The target is a ferredoxin from Archaea, one of a family of iron–sulfur proteins that carry electrons. Its binding site spans helices, loops and a short stretch of strand, with a nonpolar patch bordered by charged side chains.

Target sequence: MSDPIWIVRDYERCTGCRRCELACSIHHDGWMWPEASRVRIFMPFPGVEVPHLCAQCDDYPCVESCPVDALSIDEKTTAVIVDRDACTSCGLCIKACPGDVPTLHPGDNKANICDLCDGDPECVKVCTEAKYDALRLVHERMSKNRKLFARDPIDVAKDLAVKLFGEKGEEVI

Starting design, a 75-residue minibinder: QFFKEFDDEILRSIWNYHGHDITMKVEPDDDDGFIASINVDGRGESQRVKLHKDEDKKRDLIDVFADLWHELIYQ

In silico complex, binder last:
């Protein structure tokens, strides 16, 4: 049994360039389609950028919420996999996620959840190639901190703005 | 796949930023090149690009749009 794979995010390194969104949508959908990307940059203003994507939590509330069993856990990566034919577009997986990370894909309205690109995430590759290293692939069993990334991105942005700019930073969010 | 988007001339690319829709386009140029542009509400930045017909093209184009996005946000 392989260790869980997940993507750690270092919010202070993110520049908001959106390379990750383009790489993700090209990989999954065949063209540059930021709305379809499973990683999405939340940027309330330049200088505060939050790459928002699946936390790869270990309790899988999205999977447990699915009434038709369209969501499963990949044995290799522990990523959530969506059976798009079985999905009924009900949105319960979105409500079950503490970070509201899953979306409904703009093309077919099916659940749209990061699958870690079968262990070789394109978003990490382009972030690394650009030298930002805001997204990094981790092969660690230490997973209790992963759930902390399952947060509303506006709350993450407020914390980040305070860290970067002091208490004044939160006032502009 | 990736080359199909150039044959269609328009990417399906909309970002929402502060209530504005942002459109990305790649269009052929007369000299076998491409013009990449990013537009919000009819205002935009554009850049002529030389694109290879292979996998390097997707990396080049990603960087082009990242640069155009930066120019749009910080103009």
């Amino acid at each position: 049994m392989s260790d869980p794979i997940w993507i750690v995010r270092d919010y202070e390194r993110c520049t908001g360039c959106r390379r990750c969104e383009l790489a993700c949508s090209i990989h999954h959908d065949g063209w540059m389609w930021p709305e379809a990307s499973r990683v999405r940059i939340f940027m309330p203003f330049p200088g505060v950028e939050v790459p928002h994507l699946c936390a790869q939590c270990d309790d899988y509330p999205c999977v447990e919420s699915c009434p038709v069993d369209a969501l499963s856990i990949d044995e290799k990566t522990t990523a959530v996999i969506v059976d798009r034919d079985a999905c009924t577009s009900c949105g319960l997986c979105i409500k079950a996620c503490p970070g509201d990370v899953p979306t409904l894909h703009p093309g077919d309205n099916k659940a749209n959840i990061c699958d870690l690109c079968d262990g070789d995430p394109e978003c990490v590759k382009v972030c690394t190639e650009a030298k930002y290293d805001a997204l990094r692939l981790v092969h660690e069993r230490m997973s209790k901190n992963r759930k902390l990334f399952a947060r509303d991105p506006i709350d993450v942005a407020k914390d980040l703005a305070v860290k970067l700019f002091g208490e004044k930073g939160e006032e502009v969010i | 796949q990736f080359f199909k988007e150039f044959d269609d001339e328009i990417l399906r690319s909309i970002w929402n930023y502060h209530g504005h829709d942002i459109t990305m386009k790649v269009e052929p140029d007369d000299d076998d090149g491409f013009i990449a542009s990013i537009n919000v509400d009819g205002r935009g930045e554009s850049q002529r690009v030389k694109l290879h017909k292979d996998e390097d093209k997707k990396r080049d184009l990603i960087d082009v749009f990242a640069d155009l996005w930066h120019e749009l946000i910080y103009q």

At the outset, the binder's helix and first two strands cover target Leu22, Ile26, Met32 and Pro34, and the helix forms salt bridges with target Arg19, Glu122 and Glu129. Every structure and binding outcome described here is computed rather than measured. Each step mutates the parent sequence, meaning the best binder so far.

## Step 1: L11Y+H18Q+K58E

L11Y+H18Q+K58E is predicted to strengthen binding. In a binder loop, His18 touches only target Pro44, whereas Gln18 hydrogen-bonds to target Arg18 and the Ile41 backbone, as suits an amide that can both donate and accept. On the first strand, Tyr11 keeps leucine's contact with target Met32 and adds a hydrogen bond to its backbone. Helix position 58 rests against target Ile26 with either charge, and the binder's unchanged Tyr17 gains a hydrogen bond to target Glu21. The added polar contacts may explain the gain, and all three mutations carry forward.

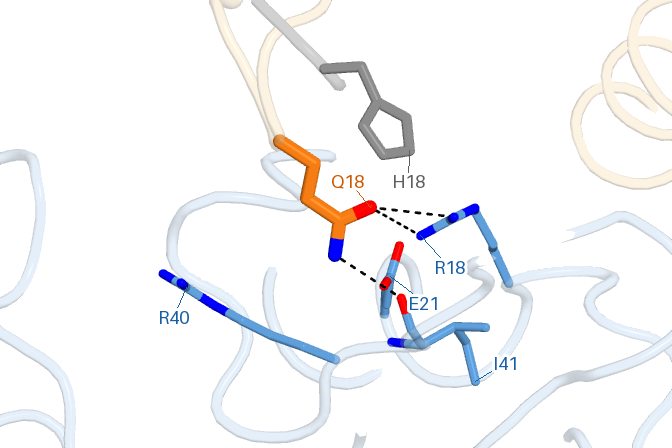
H18Q near target Arg18, Glu21 and Ile41, with the old binder laid onto the new pose (old side chain gray, new orange, target blue). Only one of the repeated predictions is pictured each time, with dashes for its possible hydrogen bonds; some don't hold up in repeat predictions, and the text doesn't count them.

## Step 2: E58K+R59L+F65R+I73K

Predicted binding weakens sharply with E58K+R59L+F65R+I73K, and the binder cannot be placed reliably. In the parent helix, Arg59 pairs with target Glu122 and Glu129, which leucine cannot do. Binder Phe65 lies against target Met32, and binder Ile73 against target Met43 and Pro46. Removing charge at an acidic patch while adding it at nonpolar ones is a plausible cause. The parent sequence stays.

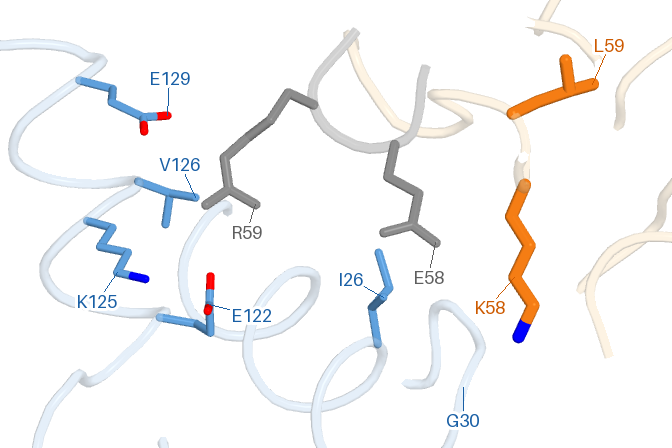
R59L and E58K laid onto the parent pose, near target Ile26, Glu122 and Glu129.

## Step 3: I62Y+Y74Q

The helix mutations I62Y+Y74Q are predicted to weaken binding greatly and are discarded. Binder Ile62 nestles among target Arg19, Leu22, Ala23 and Ile26, where tyrosine may be too bulky. Binder Tyr74 covers target Pro46 and hydrogen-bonds to Glu49 and the Thr15 backbone, a combination glutamine may not reproduce. With no dependable pose for the variant, either mutation could be responsible.

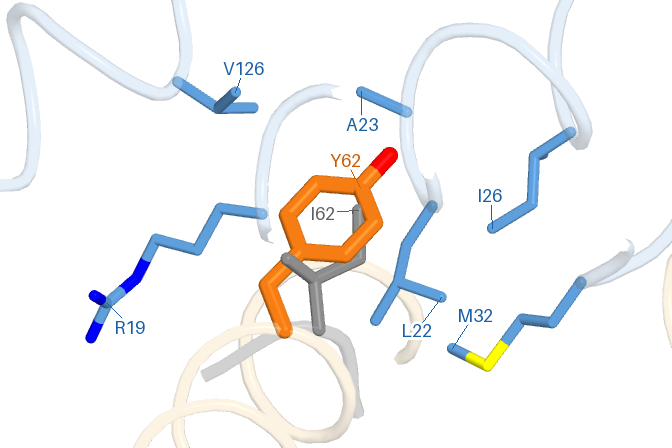
I62Y among target Arg19, Leu22, Ala23 and Ile26.

## Step 4: W15M+H70R

With W15M+H70R, binding is predicted to strengthen. On the binder's first strand, Trp15 contacts target Met32, Trp33 and Pro34. Methionine gives up Met32, including a backbone hydrogen bond, and lies along target Trp33, Pro34 and Glu35, perhaps because a flexible chain follows this surface more easily. Binder Met24 also gains contact with target Pro34. Helix position 70 has no persistent partner before or after, so contacts leave its role unexplained. Both mutations join the parent sequence.

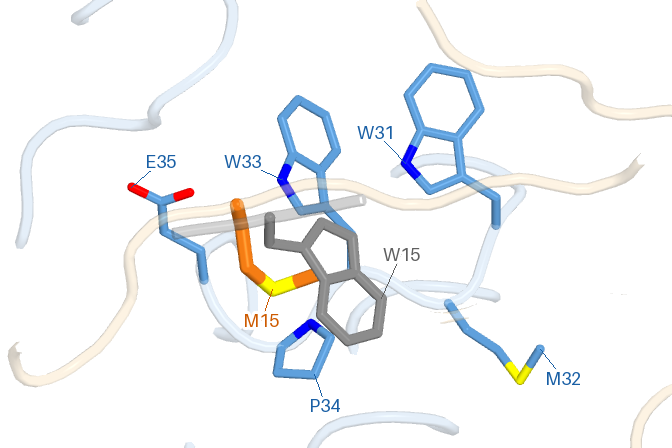
W15M beside target Met32, Trp33, Pro34 and Glu35.

## Step 5: M15R+M24K+R59Q+I73V

M15R+M24K+R59Q+I73V is predicted to weaken binding severely, and no trustworthy pose emerges. Two strand methionines that flank target Pro34 become charged, which probably makes them costly to bury. On the binder helix, Gln59 cannot form arginine's salt bridges, and Val73 shortens a side chain facing target Met43 and Pro46. These effects cannot be separated, and none of the mutations is kept.

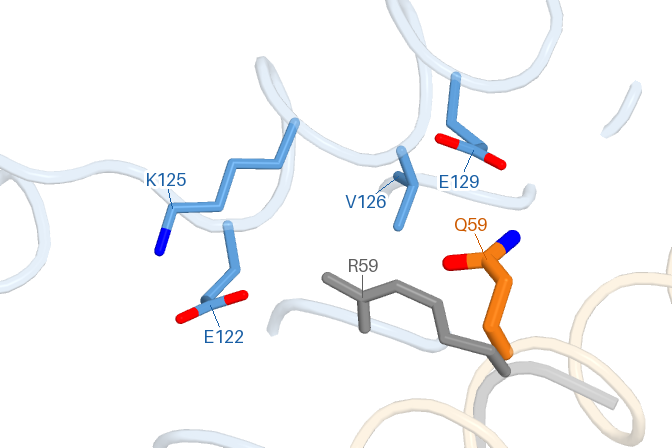
R59Q near target Glu122, Val126 and Glu129.

## Step 6: Y17E+M24Q+I73K

A large weakening of binding is predicted for Y17E+M24Q+I73K, so the parent sequence stands. On the first strand, Tyr17 hydrogen-bonds to target Glu21 and fits against Pro34, Glu35 and Arg40. Glutamate, possibly repelled by the two acids, leaves that pocket and only grazes target Gly107 as the binder shifts. Binder Gln24 bonds to the target's Met32 backbone but loses Pro34, and binder Lys73 keeps target Met43 but loses Pro46.

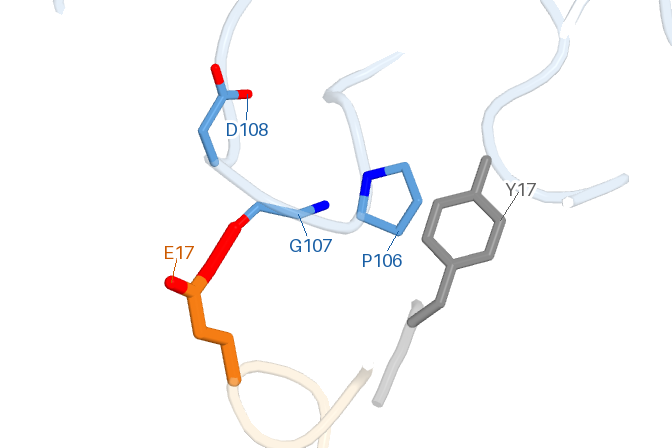
Y17E with target Pro106, Gly107 and Asp108, the old binder laid onto the new pose.

## Step 7: Y17F+Q18I+R59L

Y17F+Q18I+R59L is predicted to weaken binding greatly and is dropped. Each mutation removes a polar link to the target: the hydroxyl bonded to Glu21, the amide bonded to Arg18 and Ile41, and the charge paired with Glu122 and Glu129. The binder moves, its Phe17 landing on target Pro46 while its Ile18 and Leu59 make only glancing contact. These directional bonds likely help set its orientation.

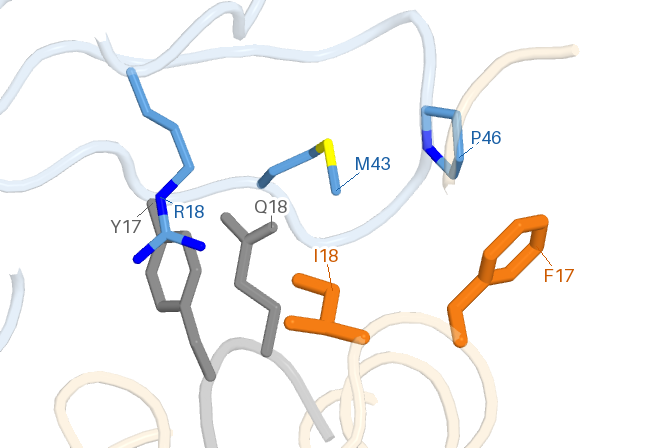
Y17F and Q18I with target Arg18, Met43 and Pro46, the old binder laid onto the new pose.

## Step 8: M24I+F34V+F65I+I73V

M24I+F34V+F65I+I73V is predicted to strengthen binding and gives the next parent sequence. On the helix, Ile65 reaches target Leu22 as well as Met32, and on the second strand Ile24 retains target Met32 and Pro34. Binder Trp69 gains target Pro34 but loses a hydrogen bond to the Gly16 backbone. Binder Val73 lets go of target Pro46, while position 34, on the third strand, has no steady target contact. A better fit over the nonpolar patch may outweigh the losses.

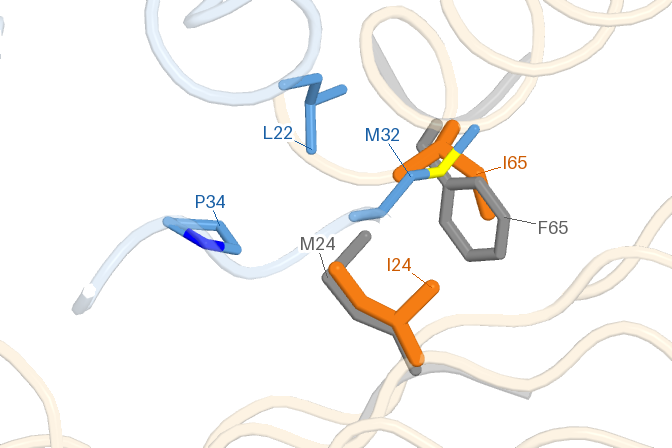
M24I and F65I with target Leu22, Met32 and Pro34.

## Step 9: Y17F+E58D+R59K+D67Q

Binding is predicted to weaken steeply with Y17F+E58D+R59K+D67Q. Binder Phe17 still touches target Glu21 but loses the hydrogen bond and the rest of its pocket. On the helix, Lys59 meets target Glu129 without a salt bridge, Gln67 forfeits aspartate's bridge to target Arg19, and Asp58 stays on target Ile26. Even conservative mutations can apparently miss the required geometry, and the parent sequence is retained.

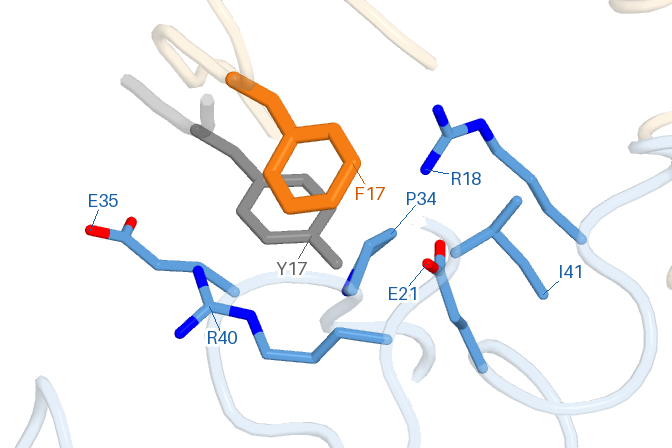
Y17F near target Glu21, Pro34, Glu35 and Arg40.

## Step 10: Y17F+Q18I+I24T+W69Q

For Y17F+Q18I+I24T+W69Q, the prediction is far weaker binding, with no reliable placement. Binder positions 17 and 18 again lose their hydrogen-bonding groups. Polar residues also replace binder Ile24, which covers target Met32 and Pro34, and binder Trp69, which lies on target Arg18 and Pro34. Polar anchoring and nonpolar packing probably both suffer, and the variant is set aside.

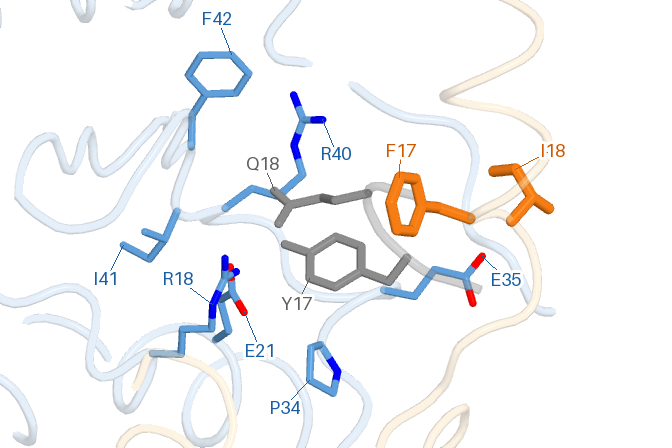
Y17F and Q18I laid onto the parent pose, near target Arg18, Glu21 and Ile41.

## Step 11: E5L+I65F+A66E+Y74I

E5L+I65F+A66E+Y74I is predicted to weaken binding and is not adopted. On the helix, Glu66 gains a salt bridge to target Arg19 and a hydrogen bond to target Tyr132, but binder Asp67 loses its own bridge to that arginine. Binder Ile74 keeps none of tyrosine's contacts with target Thr15, Met43, Pro46 and Glu49, which may be the larger cost. Binder Phe65 has the same partners as isoleucine, and loop position 5 remains without a steady one.

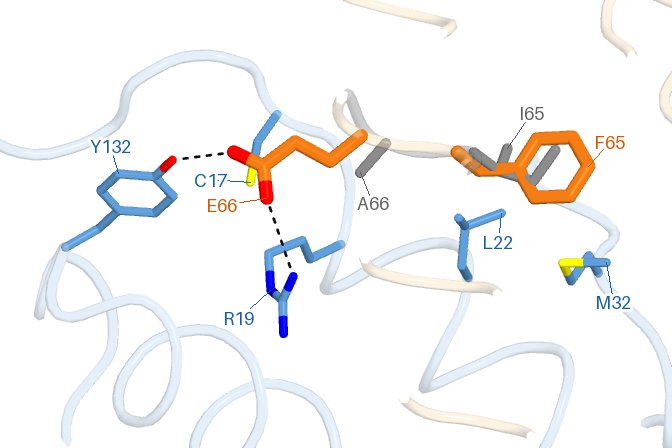
A66E and I65F with target Arg19, Leu22, Met32 and Tyr132.

## Step 12: F3V+Y17W

F3V+Y17W greatly weakens predicted binding, leaving the parent sequence in place. Binder Trp17, larger than tyrosine and lacking its hydroxyl, touches only target Ile41, and neighbouring Gln18 loses its hydrogen bond to target Arg18. In the binder's N-terminal loop, Val3 drops phenylalanine's contact with target Trp31. Every replacement of binder Tyr17 has accompanied a large predicted loss, suggesting that both ring size and hydroxyl matter, though it has never been mutated alone.

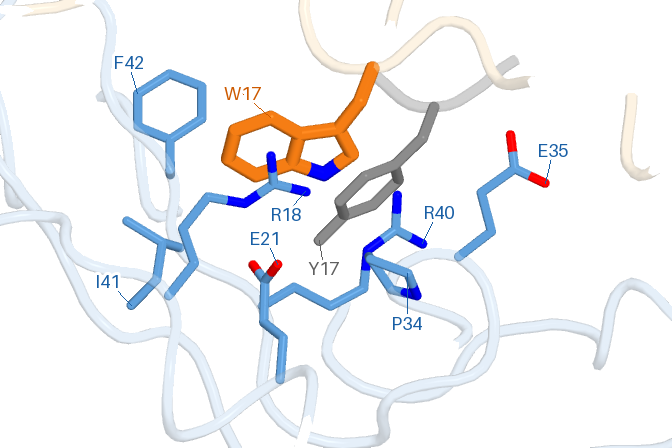
Y17W near target Arg18, Glu21, Arg40 and Ile41.

## Step 13: F2Y+F3Y+F6E+M15S

F2Y+F3Y+F6E+M15S is predicted to leave binding about the same and is not carried forward. Binder positions 2 and 3 release target Trp31, with Tyr2 moving to target Trp33, while binder position 6 has no lasting contact either way. Binder Ser15 covers less surface than methionine but hydrogen-bonds to the target's Glu35 backbone. New bonds from the binder's backbone at Ile14 and Asn16, to target Trp33 and Glu35 respectively, may offset the lost packing.

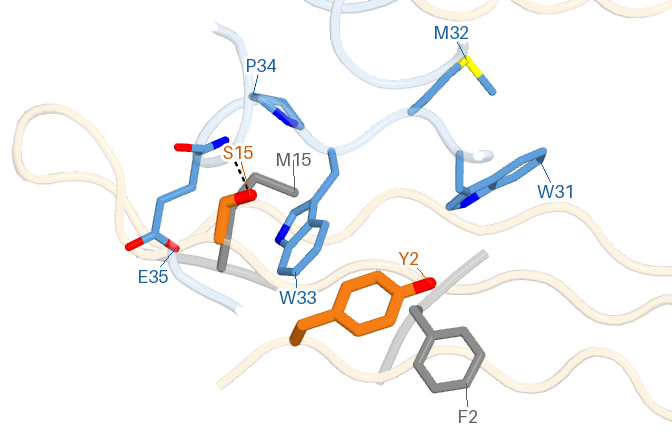
M15S and F2Y beside target Trp31, Trp33 and Glu35.

## Step 14: F2L+D63N

Predicted binding holds roughly steady with F2L+D63N. Binder Leu2 rests on target Trp31 as phenylalanine does, so an aromatic ring seems unnecessary there. On the helix, Asn63 replaces a salt bridge to target Arg19 with a hydrogen bond, perhaps tolerated because binder Asp67 still supplies a countercharge. The parent sequence is unchanged.

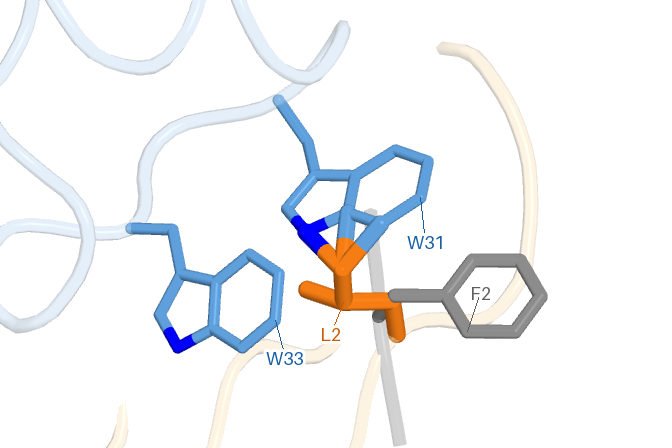
F2L beside target Trp31 and Trp33.

## Step 15: I35L+D63N

I35L+D63N makes no appreciable difference to predicted binding, and the parent sequence is kept. Position 35, on the binder's third strand, has no steady target contact with either side chain. Binder Asn63 again hydrogen-bonds to target Arg19, supporting the inference that a neutral partner suffices at this position.

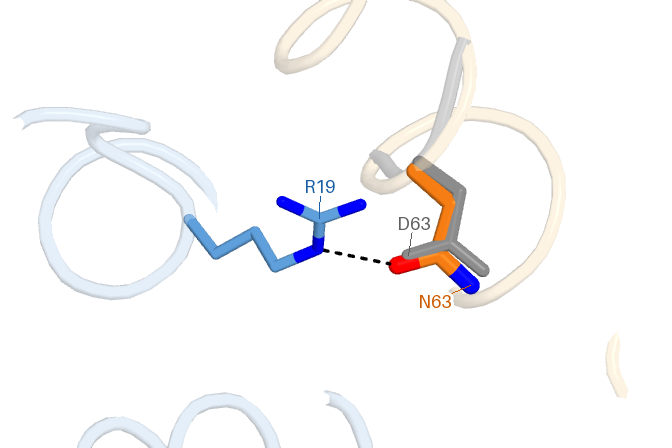
D63N beside target Arg19.

## The resulting design

The best design overall comes from step 8 and is predicted to bind far more strongly than the start, through a confidently modelled interface. It carries L11Y+W15M+H18Q+M24I+F34V+K58E+F65I+H70R+I73V.

Final sequence: QFFKEFDDEIYRSIMNYQGHDITIKVEPDDDDGVIASINVDGRGESQRVKLHKDEDKERDLIDVIADLWRELVYQ

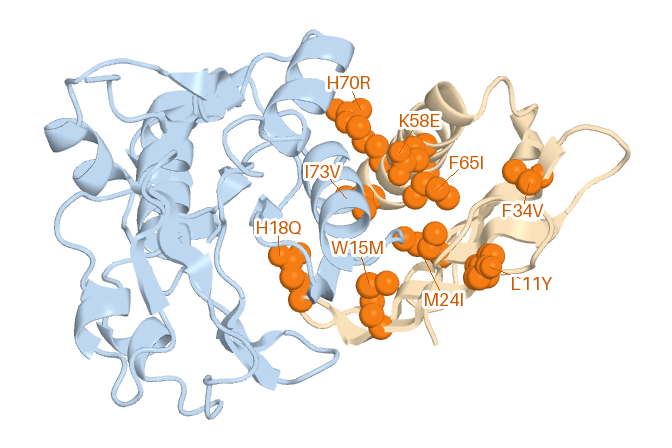
The final complex, with the target pale blue, the binder pale orange and side chains that differ from the start as orange spheres.

## What the target wants

The predictions favor a nonpolar core framed by specific polar contacts, although each position's role is inferred from grouped mutations. The best-supported binder anchors are Tyr17, bonded to target Glu21, and Arg59, paired with target Glu122 and Glu129. Binder Gln18 and Tyr74 add hydrogen bonds, and binder Asp67 meets target Arg19. Over target Leu22, Ile26, Met32 and Pro34, the favored binder has isoleucines at 24, 62 and 65 and a tryptophan at 69.

Binder positions 2, 15, 35 and 63 tolerate some variation. The predictions disfavor replacing the anchors, even with phenylalanine at 17 or lysine at 59. They also argue against a bulky ring at 62, the loss of tyrosine at 74, and positive charge at binder positions 15, 24, 65 and 73, which face largely nonpolar target surface.